Side-chain replacements in a nanobody against a Halocatena PH domain-containing protein

Target, a PH domain-containing protein from Halocatena (possibly one domain of it): MLIWSREINADDIDVWIAALRSEDEESWEVELEPIVRTTLLAMAASDATYTGKDLYRVFHSPVRRRQFISDERDESTVSGRSMIELSMVDESTYSRLASRVLSCFRSSTGHTPSSSHRGGRAS

Starting nanobody: QVQLVESGGGLVQPGGSLRLSCAASRSISDTLIMGWYRQAPGKERESVASHISNSFIVYADSVKGRFTISRDNAKNTVYLQMNSLKPEDTAVYYCTTGTEKDPRVSWGQGTQVTVSS

Structure prediction before any mutation:
């Protein structure tokens, strides 16, 4: 499954979570799914278009994550308000999530994503 | 929209304990966010402890190790056990929740916690 360039939509959230969980089901801890689901819901509710690449970047990069939280924070909506709670999640949890997302993409494409290939993502 | 009723606030001495309760008018088993915020006089409302998607718990650094959030889905109730209370914990505590299906955030009316000798 090629999910790097795939747009994140509300109808697909369970498909995204299932793909990430199936990559290493034995180590899929209960705390991973809530954070992934909350992030995906916020991305899907946004006017901006997000892809699997953006999911990886938000989990991998504290700078990009802080920007995402700032961009999507909206105290009047549940998804926008949840940005506050996402800012309270430990960095070690995000690092683990980034590794899971990367492993899922590697399984789908046969290649490790790199800085030189962000624009050359699998079709 | 979910109705939320907080209880359990009061006056307590420093080092004391309180347990706050928040009763919801509907099931809380399918919430995106469920937790506690507080607002001290002259300060912005801040998140204290919350469940993300029913299960993952986050705490503000200022309360870690002293406060414990828990929930009883059968009773549609979330709790905040507050131990080793400090004067800095004095605030109105609000229960809040939201679900995937309702974009609006629900808030209770708040319960006053005062930590003073």
């Amino acid at each position: 499954m090629l999910i790097w360039s795939r747009e994140i939509n509300a109808d697909d959230i369970d498909v995204w979570i299932a793909a990430l969980r199936s990559e290493d089901e034995e180590s899929w801890e209960v705390e991973l799914e809530p954070i992934v689901r909350t992030t995906l819901l916020a991305m899907a509710a946004s006017d901006a278009t997000y892809t699997g690449k953006d999911l990886y970047r938000v989990f991998h990069s504290p700078v990009r994550r802080r920007q995402f939280i700032s961009d999507e924070r909206d105290e009047s909506t549940v998804s926008g308000r949840s940005m506050i709670e996402l800012s309270m999640v430990d960095e070690s949890t995000y690092s683990r999530l980034a590794s899971r997302v990367l492993s899922c993409f590697r399984s789908s494409t046969g290649h490790t994503p790199s800085s030189s290939h962000r624009g050359g993502r699998a079709s | 929209q979910v109705q939320l009723v907080e209880s359990g606030g009061g006056l307590v001495q420093p080092g004391g304990s309180l347990r706050l309760s928040c009763a919801a008018s509907r099931s809380i088993s399918d919430t995106l966010i469920m937790g506690w915020y507080r607002q001290a006089p002259g300060k912005e409302r801040e998140s204290v402890a919350s469940h993300i998607s029913n299960s993952f718990i986050v705490y503000a650094d200022s309360v870690k190790g002293r406060f414990t959030i828990s929930r009883d889905n059968a009773k549609n109730t979330v709790y905040l056990q507050m131990n080793s209370l400090k004067p800095e914990d004095t605030a109105v505590y609000y229960c809040t929740t939201g679900t995937e299906k309702d974009p609006r955030v629900s808030w209770g009316q708040g319960t006053q916690v005062t930590v003073s000798s």

All structures and outcomes here are computed, so each verdict reflects a predicted interface rather than a measured affinity. Residues are numbered sequentially along each chain, without an antibody numbering scheme.

The site is largely helical and spans two stretches of the target, V30 to L41 and E75 to T93. In the starting design, binder I52, S53 and F56 of CDR2 gather around target P34, while binder V58 rests on target E85, M88 and V89. Binder L32 and I33 of CDR1 cover target T38, L41, V78, S82 and E85. Binder Y37, S47 and S50 hydrogen-bond to target E85. In CDR3, T96 hydrogen-bonds to target R81, and E100 forms a salt bridge with target R37.

1. By prediction, F56V with T96S appears to compromise binding relative to the starting design. Binder F56 lies against target P34 and I35, whereas the smaller valine meets E31 and P34 and leaves I35. Serine at binder 96 keeps the hydrogen bond to target R81 but loses the packing. Both replacements remove nonpolar surface, which may outweigh a new salt bridge from binder R45 to target E75 and a new backbone bond to target S76.

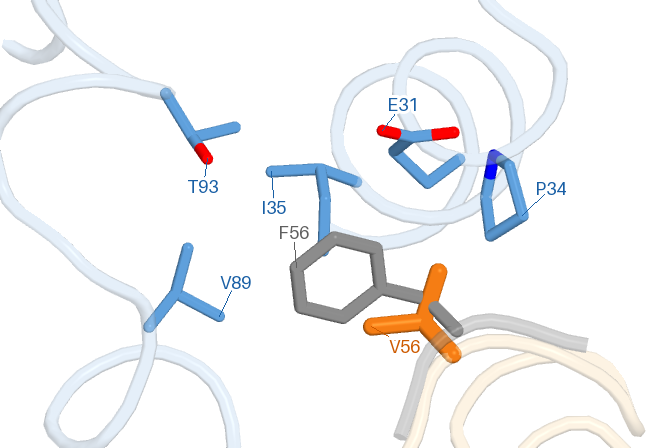
F56V, with the old side chain in gray, the new one in orange and target E31, P34, I35, V89 and T93 in blue. Dashes in these pictures mark polar contacts in a single prediction; the text follows the consensus of the predictions, so the two can differ.

2. Computationally, the binder carrying I33A and F56T binds less favorably than the starting design. Alanine gives up the contacts of binder I33 with target S82 and E85, making a backbone hydrogen bond to R81 instead. Threonine bonds to the backbone of target E31 and stays on P34 but loses I35. The new polar contacts seem a poor trade for the lost packing.

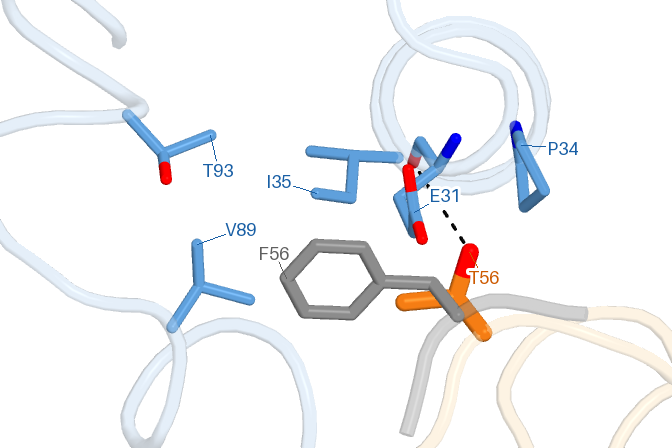
F56T beside target E31, P34, I35, V89 and T93.

3. Predicted binding after I33V and S50N is weaker than that of the starting design. The shorter valine touches target R81 in place of S82 and E85. Asparagine remains against target E85 but lacks the hydrogen bond that binder S50 makes, and binder V58 slips off target V89. Either replacement could be responsible.

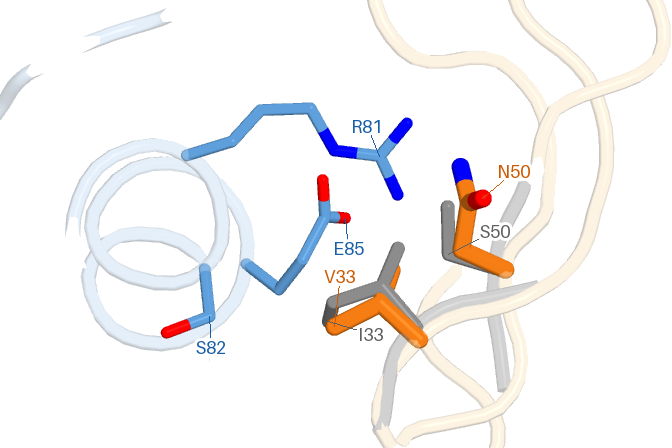
I33V and S50N with target R81, S82 and E85.

4. Applied to the starting design, I33L with S50A strongly disfavors modelled binding. Both original residues contact target E85, and the variant has no reliable placement on the target. Leucine branches differently from isoleucine and alanine lacks the serine hydroxyl, so a poorer fit around E85 is plausible, though no new contacts are available to confirm it.

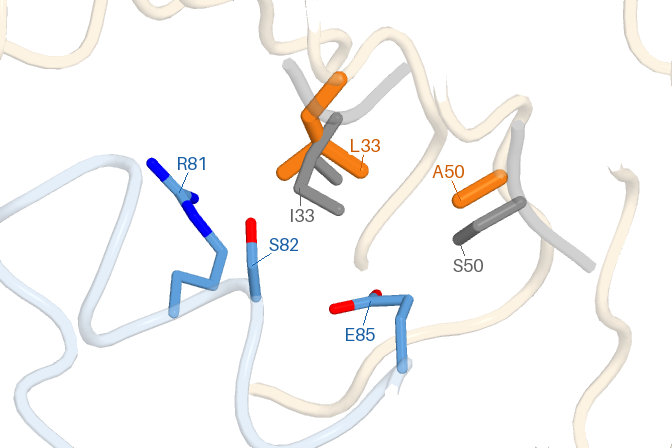
I33L and S50A near target R81, S82 and E85.

5. The S53V replacement is predicted to hurt binding badly compared with the starting design. Binder S53 sits against target P34, and with valine there the complex cannot be modelled with confidence. Since this is the only change, the position may have little tolerance for a larger, more hydrophobic side chain.

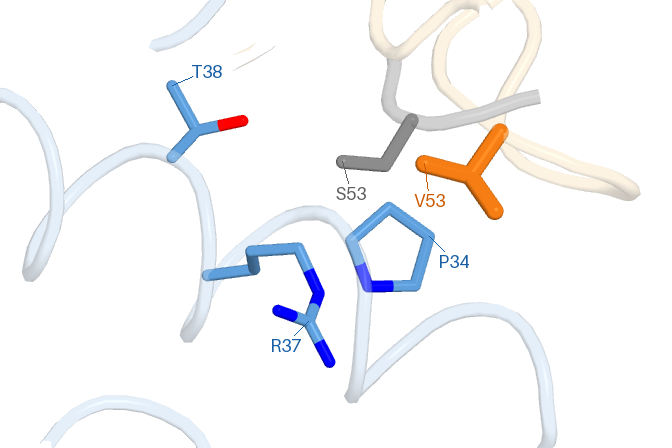
S53V beside target P34, R37 and T38.

6. The binder carrying S53Y falls far short of the starting design in predicted binding. Tyrosine keeps the contact with target P34 and reaches R37, but binder V58 loses target E85 and V89. Together with the valine result, this suggests that bulk at 53 disturbs the seating of CDR2, even when the side chain itself touches more of the target.

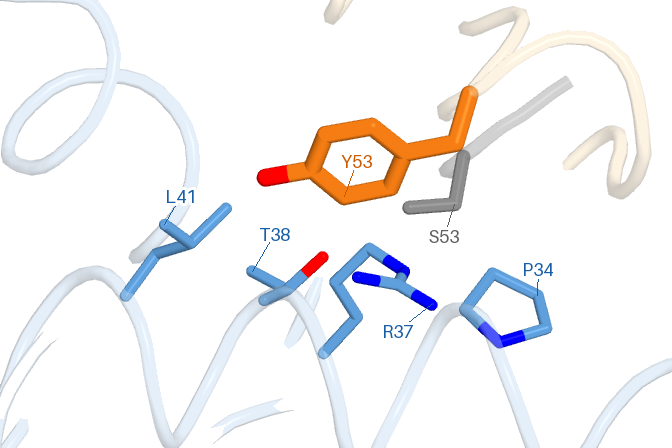
S53Y with target P34, R37, T38 and L41.

7. By prediction, S55T appears to boost binding over the starting design. Serine and threonine at this CDR2 position both only graze target P34, so their contacts do not explain the gain. The branched threonine might steady the loop while retaining a hydroxyl. S55T is carried forward in the best design so far.

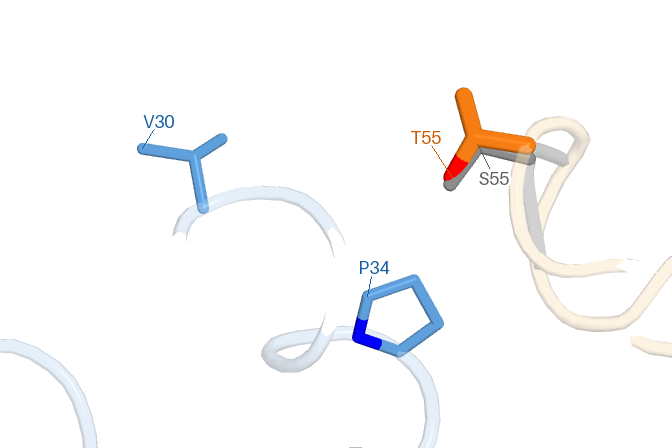
S55T near target V30 and P34.

8. Computationally, the binder carrying V58P and P103V binds far less favorably than the best design so far. Beforehand, binder V58 covers target E85, M88 and V89, and binder P103 shares a backbone hydrogen bond with target V78. Afterward, no dependable pose emerges. Adding one proline and removing another could alter the backbone at both patches, and the effects cannot be separated.

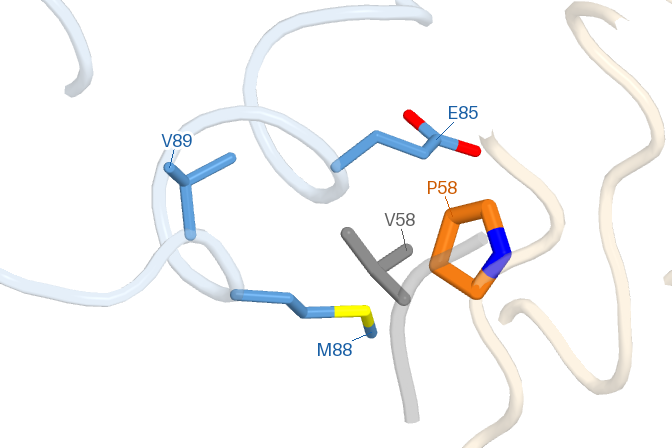
V58P beside target E85, M88 and V89.

9. Predicted binding after L32M and V58F is much weaker than for the best design so far. Binder L32 normally rests on target L41 and V78, and binder V58 on target E85, M88 and V89. The variant's placement is uncertain. Both replacements remain hydrophobic, so shape is a likelier problem than polarity, with methionine more flexible and phenylalanine much larger.

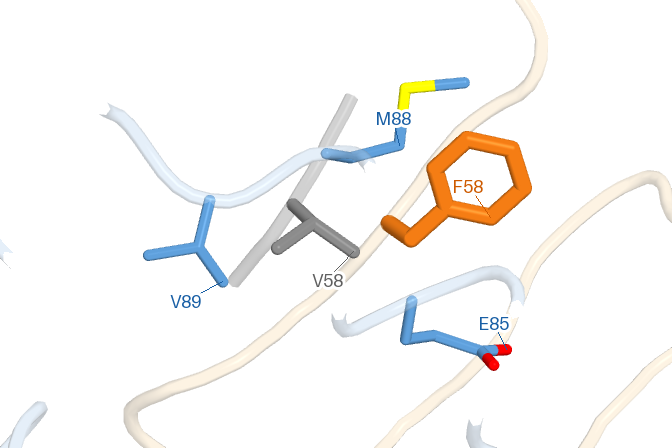
V58F with target E85, M88 and V89.

10. Applied to the best design so far, F56Y with T99F favors modelled binding. At this stage binder F56 touches target P34, I35, V89 and T93. Tyrosine keeps the ring against the nonpolar residues and uses its hydroxyl to hydrogen-bond to T93. Binder 99 only brushes target V78 before and after. The new bond is the more visible explanation, but neither replacement is tested alone. Both are carried forward.

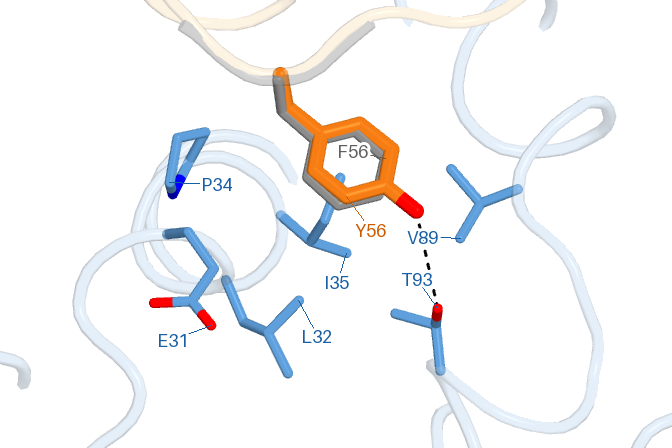
F56Y among target E31, L32, P34, I35, V89 and T93.

11. The I33D and Y56W replacements are predicted to hurt binding severely against the best design so far. There, binder I33 lies among target V78, R81, S82 and E85, and binder Y56 bonds to target T93. The variant yields no trustworthy complex. Aspartate would put a negative charge near target E85, while tryptophan enlarges the ring and removes the hydroxyl, and either could be costly.

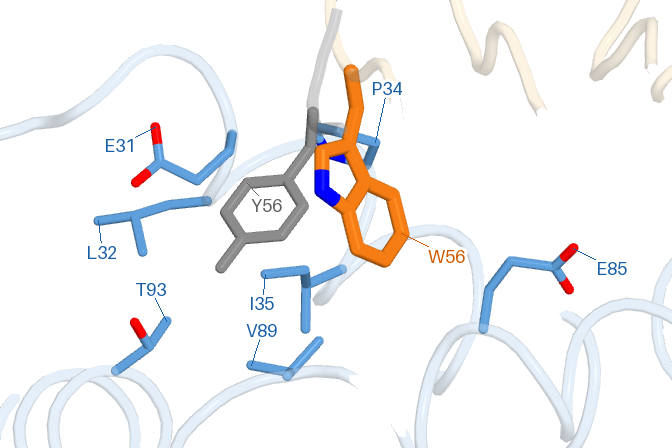
Y56W with target residues including P34, I35, V89 and T93.

12. The binder carrying I52F and S53G outperforms the best design so far in predicted binding. Binder I52 touches target P34, I35 and E85. Phenylalanine keeps these and adds T38, L86 and V89, spanning both helical stretches, while glycine at 53 nearly lets go of P34. Hydrogen bonds form from binder T55 to the target E31 backbone and from binder S47 to target E85, as binder S50 loses its bond to E85. The ring probably fills the space better, perhaps helped by glycine's flexibility, but the credit belongs to the pair. Both are kept.

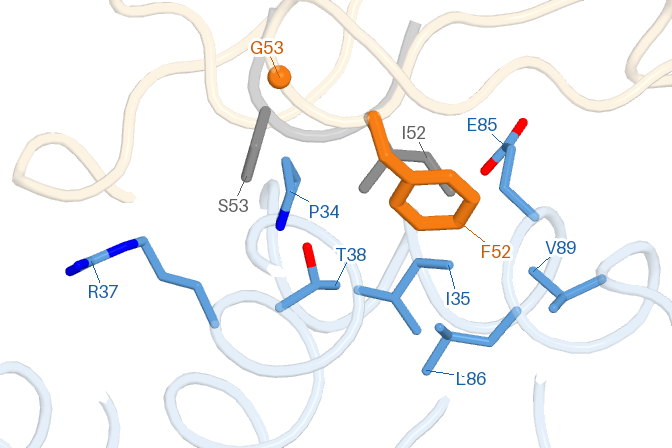
I52F and S53G with target P34, I35, R37, T38, E85, L86 and V89.

13. By prediction, F52H with V105I appears to compromise binding greatly relative to the best design so far. Histidine keeps most of the phenylalanine contacts and adds hydrogen bonds to target T38 and the E85 backbone, but loses V89. Isoleucine meets target T77, V78 and R81 just as valine does, although binder P103 leaves T77. Burying a polar ring may cost more than its bonds return, and the larger residue at 105 may also contribute.

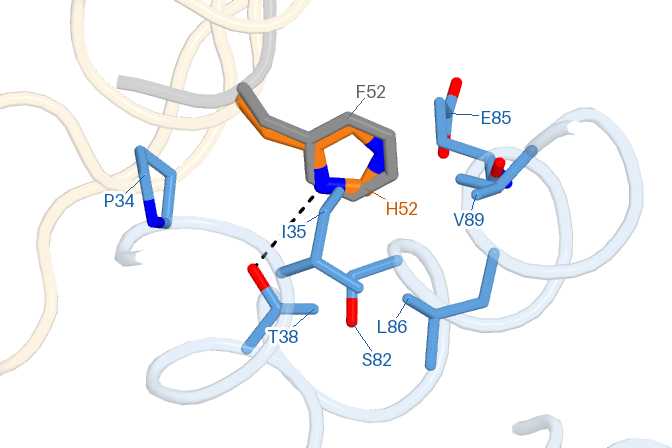
F52H among target P34, I35, T38, S82, E85, L86 and V89.

14. Computationally, the binder carrying V58P and Y59L binds much less favorably than the best design so far. Binder V58 sits on target E85, M88 and V89, whereas binder Y59 only skims M88. As in design 8, the variant has no convincing pose. Proline removes a backbone NH and could distort this segment, though it is never tested alone.

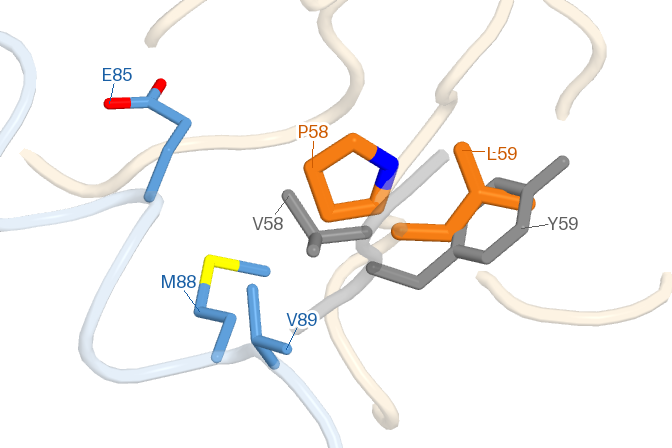
V58P and Y59L near target E85, M88 and V89.

15. Predicted binding after L32P and F99D is far weaker than for the best design so far. Proline at binder 32 loses the leucine's hold on target L41 and V78 and finds no stable contact. Aspartate at 99, like phenylalanine, hardly reaches V78. Binder S50 regains its bond to target E85, while binder T55 loses its bond to target E31. The lost hydrophobic packing is a likely cause, possibly compounded by the new charge.

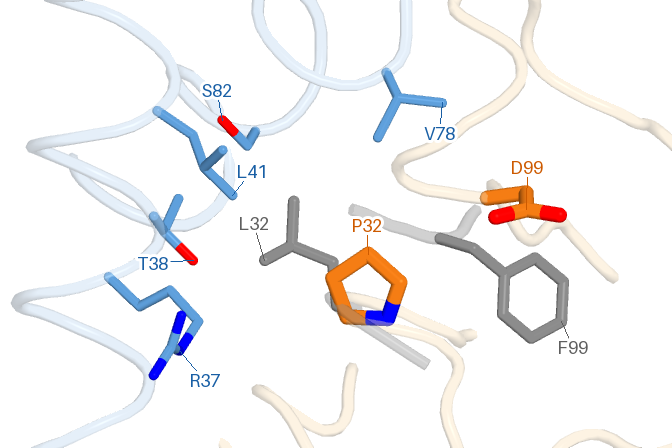
L32P and F99D with target R37, T38, L41, V78 and S82.

16. Applied to the best design so far, T55D with V58S strongly disfavors modelled binding. Binder T55 lies against target E31 and bonds to its backbone, and binder V58 covers target E85, M88 and V89. The variant cannot be placed reliably. Aspartate may be repelled by E31, and serine would offer little nonpolar surface to M88 and V89.

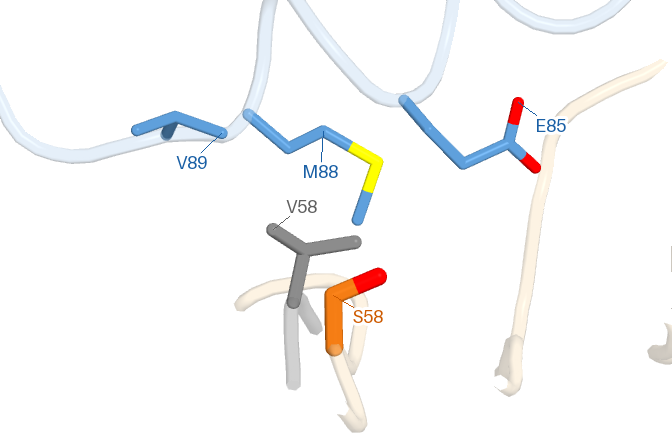
V58S beside target E85, M88 and V89.

17. The S50R replacement is predicted to hurt binding sharply compared with the best design so far. Binder S50 now makes only glancing contact with target E85. Although arginine could in principle pair with that glutamate, no credible pose results. The long side chain may not fit where binder Y37, S47 and F52 already surround E85.

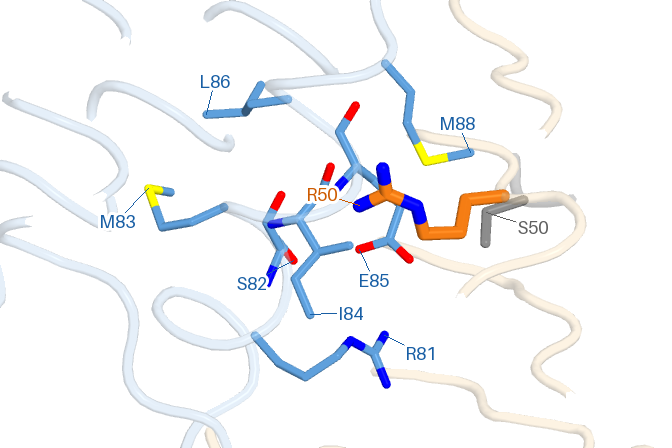
S50R laid onto the earlier design's pose, with target R81, S82, M83, I84, E85, L86 and M88.

Design 12 is the best overall. It carries I52F, S53G, S55T, F56Y and T99F, has a confidently modelled interface, and is predicted to bind far better than the starting nanobody.

Final nanobody: QVQLVESGGGLVQPGGSLRLSCAASRSISDTLIMGWYRQAPGKERESVASHFGNTYIVYADSVKGRFTISRDNAKNTVYLQMNSLKPEDTAVYYCTTGFEKDPRVSWGQGTQVTVSS

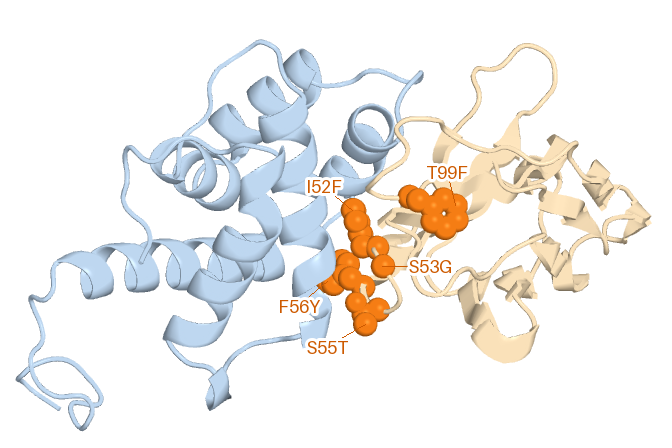
The whole final complex, with the target in pale blue, the binder in pale orange and the side chains that differ from the start as orange spheres.

Against this target, the predictions favor aromatic CDR2 residues on the nonpolar surface around target P34, I35, L86 and V89. Phenylalanine at binder 52 spans the two helical stretches, and tyrosine at 56 combines packing with a hydrogen bond to target T93. Between them, the favored residues are glycine at 53, alongside F52, and threonine at 55, against target E31.

They also favor keeping the binder's aliphatic contacts: L32 on target L41 and V78, I33 on target S82 and E85, V58 on target M88 and V89, and V105 on target T77, V78 and R81. The best design retains polar partners for the target's charges, with binder Y37 and S47 bonding to target E85, binder Y37 and T96 to target R81, and binder E100 to target R37. Binder P103 adds a backbone bond to target V78.

The clearest things to avoid, each tested alone, are valine or tyrosine at binder 53 and arginine at 50. With less certain attribution, paired replacements argue against histidine at 52, small residues or tryptophan at 56, proline at 32 or 58, aspartate at 33, 55 or 99, and reshaping I33 or V58. In these predictions, extra hydrogen bonds accompany improvement only when the nonpolar packing is largely preserved.